The binder, a nanobody, covers a patch of beta strands and adjoining loops on an SMP-30/gluconolactonase/LRE family protein from Micrococcales. This surface mixes small and branched hydrophobic side chains with charged ones.

Target sequence: MDGPEARKQGQSTTAARSAPRRRDRPLHTTRPISGAGWTRAEAACYVTDAAGSQDPYWKPTGRLVRIDRDTAEGIVLAGDLPAPNAIAFTAAYDGLGVSHNTGNQIDYLSLSADGRKVQTAHPAVHVSAGVGQVDSLAVDAAGNTYVGLHNRATVLVYRPDGELTATIAAPGKDGVSSATNIAIRPGTTEGYMTVSGKDGGFIYGFTALADGVRQSNGG

Starting nanobody: QVQLQESGGGLVQPGGSLRLSCAASGDDFEDKIVGWYRQAPGHQRELVAVKAFEFNSAYTESVKGRFTISRDNARKMVYLQMNSLKPEDTAVYYCNAFKLHEVGEIEGDYAYWGQGTQVTVSS

Co-folded model of the target and the binder:
């Protein structure tokens, strides 16, 4: 879709608001881990080690790890990463997007057929967010990348070619500071973002540019 | 070397809760990936939950929202809080710790397993 709206930088998509949920205890945060999309990909989990998040970005100690479901074998797929955080399969399940908190970038990594090696890797998106660091990541069926920011309750949306095409800002509230998770319902454009603040966490809805992609491997 | 000892299994009614504990001994506990696996009669052992590093936890789909893995590095403990238990959760539950390696390193024992603890969910 290449209409005039798709060419405008900073244009936000419509964000639908979910009713905020009052929390009487801290939210538990877990990051989903799914196997790759090929037949044997359901045999493993892929996990990021955000080590070094309190260190300078030029001293990276983070890792990307594959954990075998059956044998529990854990192998380091990539090391010396600048605080890797969110992880998502590409729509074809032949690679991974990995967000880097202290690196302010999204890397795309292609995997070997058995998922045990990184074939190629490159920074696909460099995020210019000022003091707002990269926190969360989602990808839709058209390859658009949704990047949640720490210290800004904002999601930046990039086209597959790396062009920033939309900005989704959570409605203003005291203490709302970070977009900590992003999900797009598979097969629909229904997007959800978790926003953290001093009053706890909130879930807001938005309309994605394309359908969501299933990230679960069905286990 | 690491040794693991599970406890906390037992018989529970559907909808009930149990907390499994796993005591670890040995060096470098905080650098290991920890997890819980289960094996029901006639089935292959399956991953239930893994906790990699401070912030990362993963769960098999059938237990998401009901089970929570946690760890206490100071006490060298791993826990599995199991809520809303169902008959299909009946299994022997195994604690696991795993030393990371790179592909092509000299082969050795990287995975450490406990002896297991029985969980039975039955009315």

Structures and effects on binding alike are computed from a model's view of the interface, not measured. Numbering runs sequentially along each chain.

At the start, binder CDR3 lies along the target strand from A72 to V76, using F98, L100, H101 and V103. CDR2 meets target V47, T48 and D49, and framework Y37 reaches target D68 and R69. Each variant is compared with the template, the best design so far, which is initially the starting nanobody.

## Variant 1

I33F/F98H/A111T is predicted to bind more weakly, so the template stays. In CDR1, F33 packs against target V65 and I67, where isoleucine only grazes I67. H98 keeps phenylalanine's contacts with target A72 and G74 and adds hydrogen bonds to their backbone, while T111 remains peripheral. The added contacts do not explain the loss, though partly burying a polar histidine may be costly.

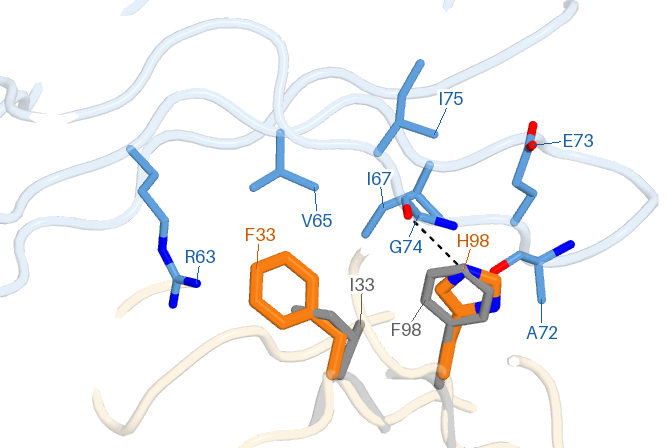
F98H and I33F near target V65, I67, A72 and G74, with old side chains gray, new ones orange and target residues blue. Dashes in these pictures mark polar contacts in a single prediction; a bond that most other predictions lack is treated as absent in the text.

## Variant 2

With N96E/F98R/L100A, predicted affinity falls steeply, and the model cannot place the binder reliably. In the template, F98 covers target A72 and G74, and L100 covers target V65, G74 and V76. Shrinking the leucine while adding charges near target A72 plausibly dismantles a hydrophobic center. None of the replacements is kept.

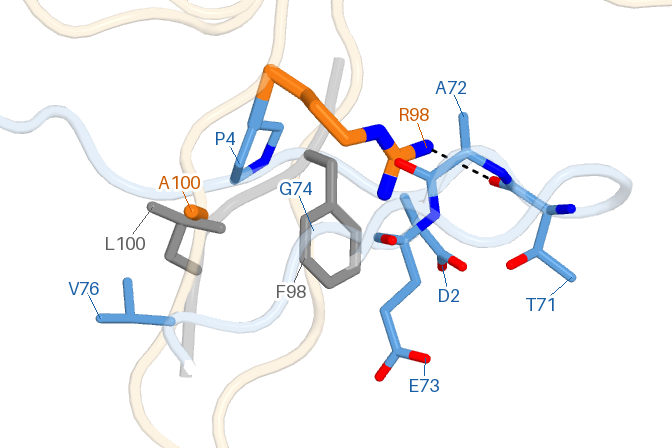
L100A and F98R beside target A72, E73, G74 and V76.

## Variant 3

S57N/A111V leaves predicted affinity about the same and is not carried forward. Binder position 57 in CDR2 loses a faint contact with the target's I33. In CDR3, V111 rests against target A72, whereas alanine only brushes target T71. These changes may be minor, or may cancel.

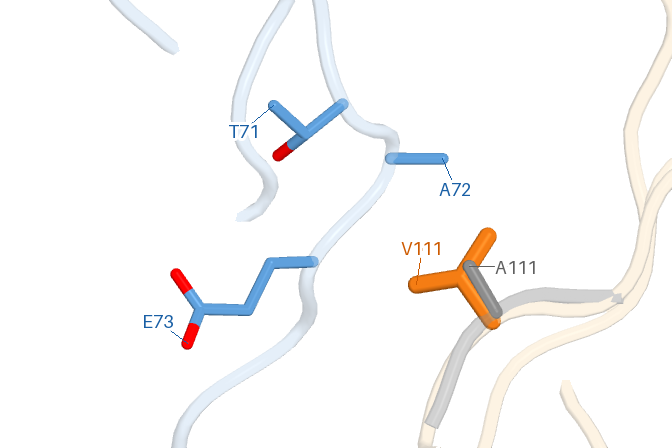
A111V beside target T71, A72 and E73.

## Variant 4

N56H/H101M is far less likely to bind, by the model, and is dropped. No dependable pose emerges. The template's N56 lies against target V47 and hydrogen bonds to the T48 backbone, while its H101 hydrogen bonds to target E73. Methionine is a poor partner for that carboxylate, and histidine may fit badly at 56; either could contribute.

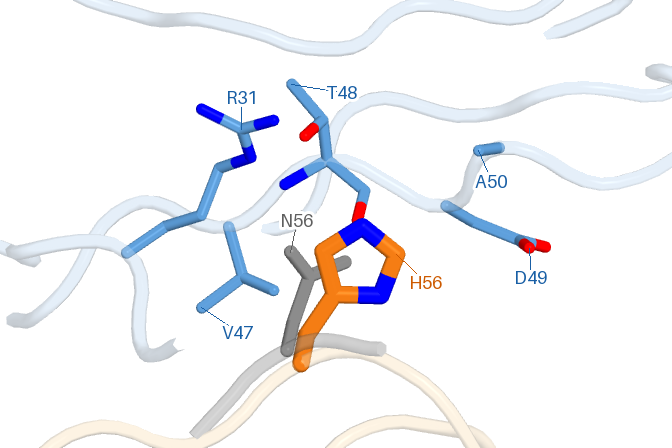
N56H near target V47, T48 and D49.

## Variant 5

I33F/L100R is computed to be strongly unfavorable, and the template stands. The binder finds no settled position. Arginine would bring a charge to where leucine sits between target V65 and V76, a likely penalty. However, F33 also appears in variant 1 and may share the blame.

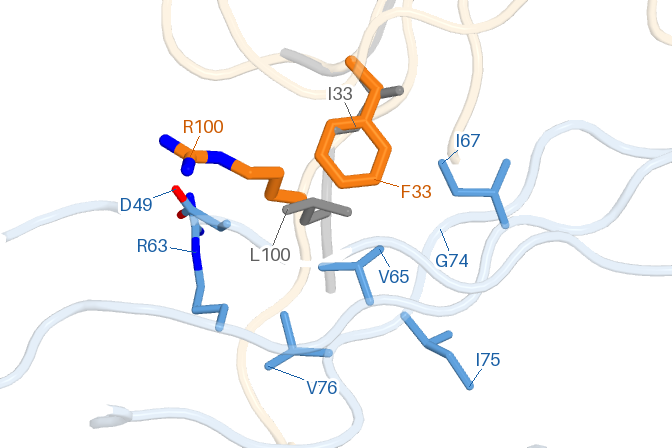
L100R and I33F near target V65, I67, G74 and V76.

## Variant 6

Predicted affinity decreases sharply for N56Y/Y59Q/H101F, which is set aside. Without a reliable pose, only the template offers clues. F101 cannot make histidine's side-chain hydrogen bond to target E73, and Y56 may crowd target V47 and T48. Binder Y59 has no persistent target contact to lose.

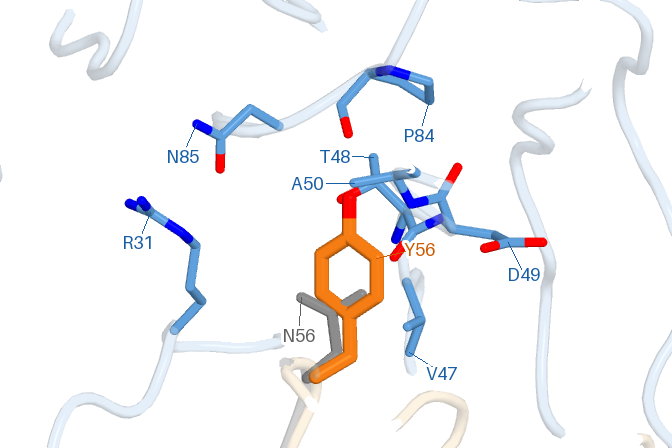
N56Y near target R31, V47, T48 and D49.

## Variant 7

A52L/F98M is predicted to bind more weakly and is not kept. L52 touches target V47, as alanine does. M98 retains target A72 but trades G74 for I67. The binder shifts, gaining contacts with target E73, R116 and K117 while its H101 leaves target I75. A flat ring may cover the target's glycine better than methionine does, although L52 could also drive the shift.

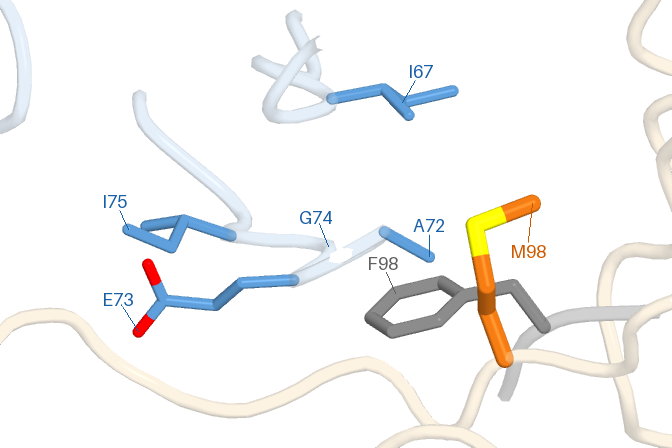
F98M among target I67, A72 and G74.

## Variant 8

F98L/H101R is computed to be roughly neutral, so the template is unchanged. L98 still covers target A72 and G74, suggesting that an aromatic ring is not essential. R101 forms a salt bridge with target E73 and keeps the backbone hydrogen bonds to G74 and V76, but it approaches the like-charged target R116. That repulsion, or binder V103 losing target I75 as the pose moves, may offset the gain.

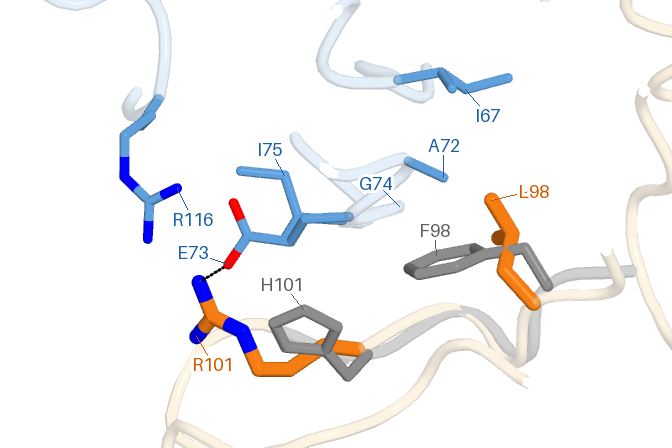
H101R and F98L with target A72, E73, G74 and R116.

## Variant 9

N56T/H101R/V103A is predicted to bind more tightly and becomes the template. R101 again pairs with target E73. T56 keeps target V47 but gives up the hydrogen bond to T48, and A103 leaves target I75 and only skims V76.

The pose shifts to engage more framework: binder Y37 adds packing with target D70 and a hydrogen bond to the A72 backbone, and binder L47 makes a backbone hydrogen bond with target R69. Since R101 brings no net gain alongside L98, the benefit may depend on this repositioning. No single replacement can be credited.

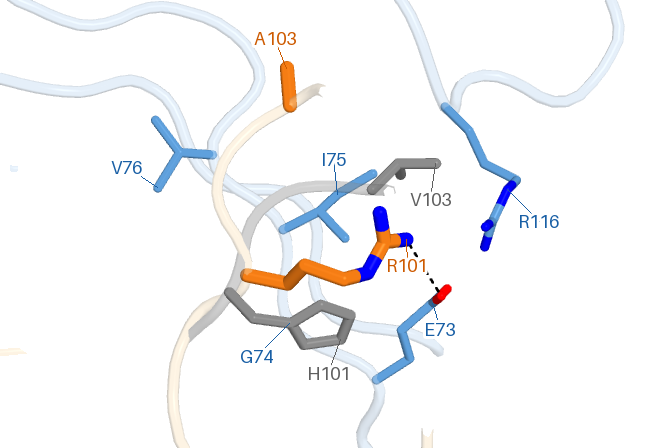
H101R and V103A with target E73, I75, V76 and R116.

## Variant 10

For A58G/L100W, predicted affinity falls a long way, and neither replacement is retained. The model finds no convincing complex. Tryptophan is probably too large for leucine's place among target V65, G74 and V76. Glycine also removes the methyl group that touches target T29 and may loosen CDR2.

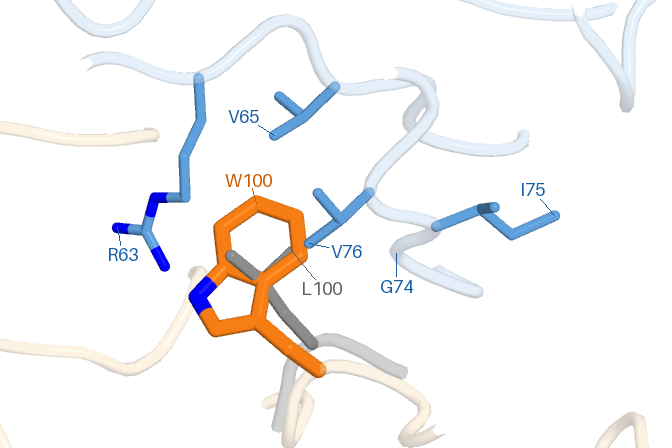
L100W among target V65, G74 and V76.

## Variant 11

By the model, T56V/R101L/A111L is much less likely to bind, and the template holds. The pose is uncertain, but leucine at 101 cannot form the salt bridge to target E73. V56 also removes a hydroxyl near target V47, and L111 adds bulk beside target T71 and A72, so the cause is not isolated.

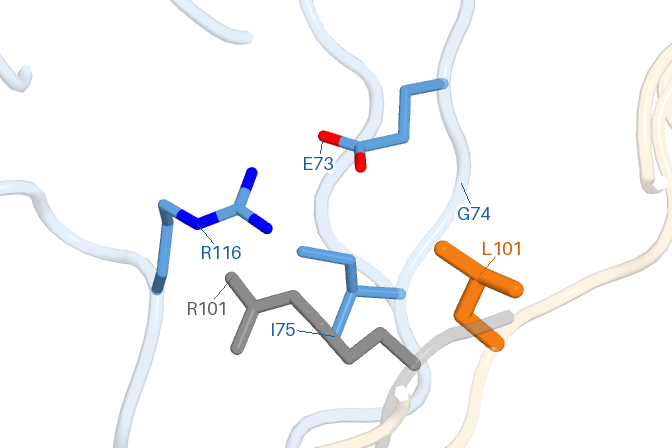
R101L beside target E73, I75 and R116.

## Variant 12

With A52V/F53S, predicted affinity rises, and this variant becomes the template. F53 spreads over target T48, D49 and V65, whereas S53 hydrogen bonds to D49. V52 packs against that same aspartate, replacing alanine's faint contact with target V47.

As the binder resettles, its T56 also hydrogen bonds to target D49, and framework R45 gains a salt bridge with target D70. Small hydroxyl side chains plausibly suit the D49 carboxylate better than a nonpolar ring, though the two replacements are not tested apart.

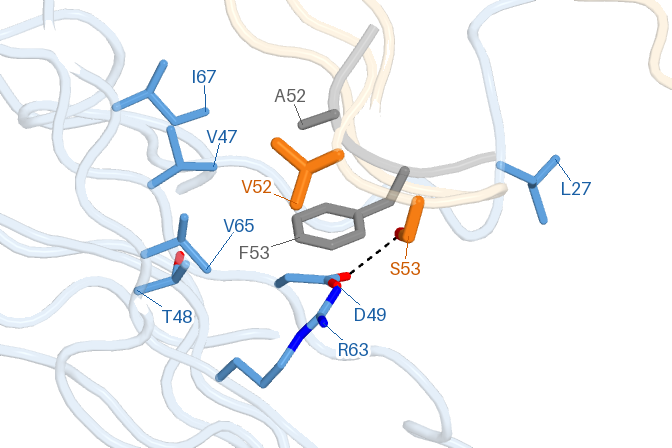
F53S and A52V near target V47, T48, D49 and V65.

## Variant 13

S53D/L100H is computed to be highly unfavorable and is discarded. It yields no trustworthy pose. Aspartate would face target D49 with a like charge in place of a hydrogen bond donor, and histidine would put a polar ring between target V65 and V76. Both are plausible liabilities.

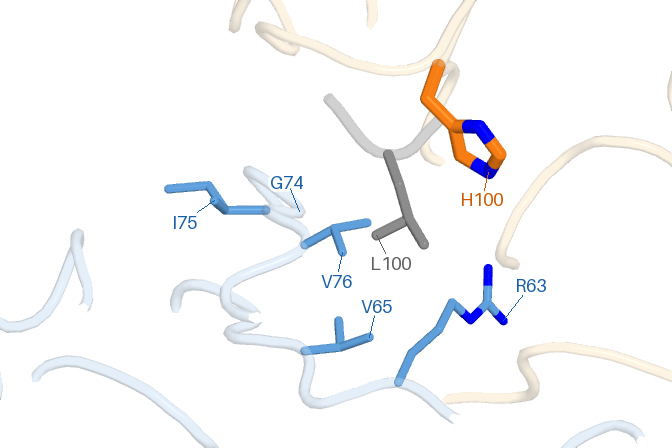
L100H near target V65, G74 and V76.

## Variant 14

S53L/R101K/E107D is predicted to bind far more weakly, leaving the template in place. K101 preserves the salt bridge to target E73 and the backbone pairing, though not the packing against I75. Binder position 107 has no lasting contact before or after. L53 loses the hydrogen bond to target D49, and in the shifted pose binder T56 releases D49 and binder R45 releases target D70. These losses point toward position 53, without proving it.

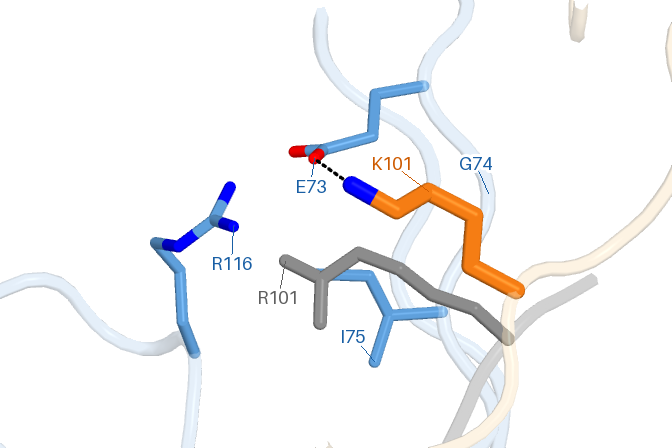
R101K beside target E73, G74, I75 and R116.

## The resulting design

The best design is variant 12, which carries A52V/F53S/N56T/H101R/V103A relative to the start. It is predicted to bind far more tightly than the starting nanobody, with moderate confidence in the modelled interface.

Final sequence: QVQLQESGGGLVQPGGSLRLSCAASGDDFEDKIVGWYRQAPGHQRELVAVKVSEFTSAYTESVKGRFTISRDNARKMVYLQMNSLKPEDTAVYYCNAFKLREAGEIEGDYAYWGQGTQVTVSS

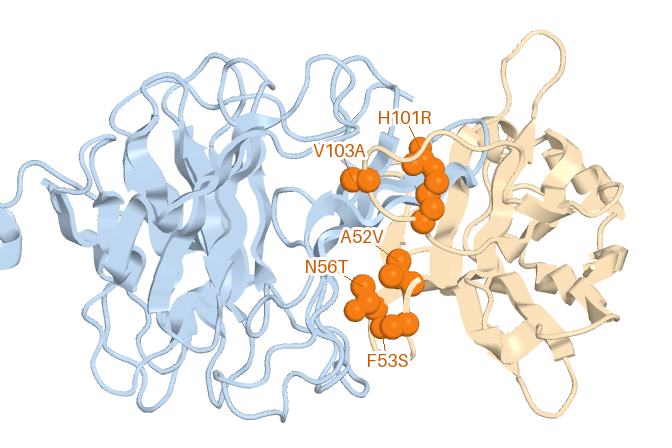
The final complex, with the target pale blue, the binder pale orange and side chains that differ from the start as orange spheres.

## What this target wants

The predictions favor a CDR3 that pairs its backbone with target G74 and V76 and covers the neighboring hydrophobic surface. Binder position 98 suits phenylalanine, with leucine apparently tolerated, and position 100 suits leucine. Position 101 calls for a polar or positive partner for target E73, arginine in the best design. In CDR2, the favored combination is valine at 52 with small hydrogen bond donors at 53 and 56, gathered around target D49. Framework Y37, R45, L47 and W113 complete the interface along target D68 to A72.

The predictions argue against shrinking, enlarging or adding polarity to binder L100, against hydrophobic residues at 101, against rings at 56, and against aspartate or leucine at 53. Each warning is inferred from replacements made in combination. Extra contacts alone do not ensure a predicted gain: both improvements shrink a contacting side chain and come with a shift that engages more of the framework.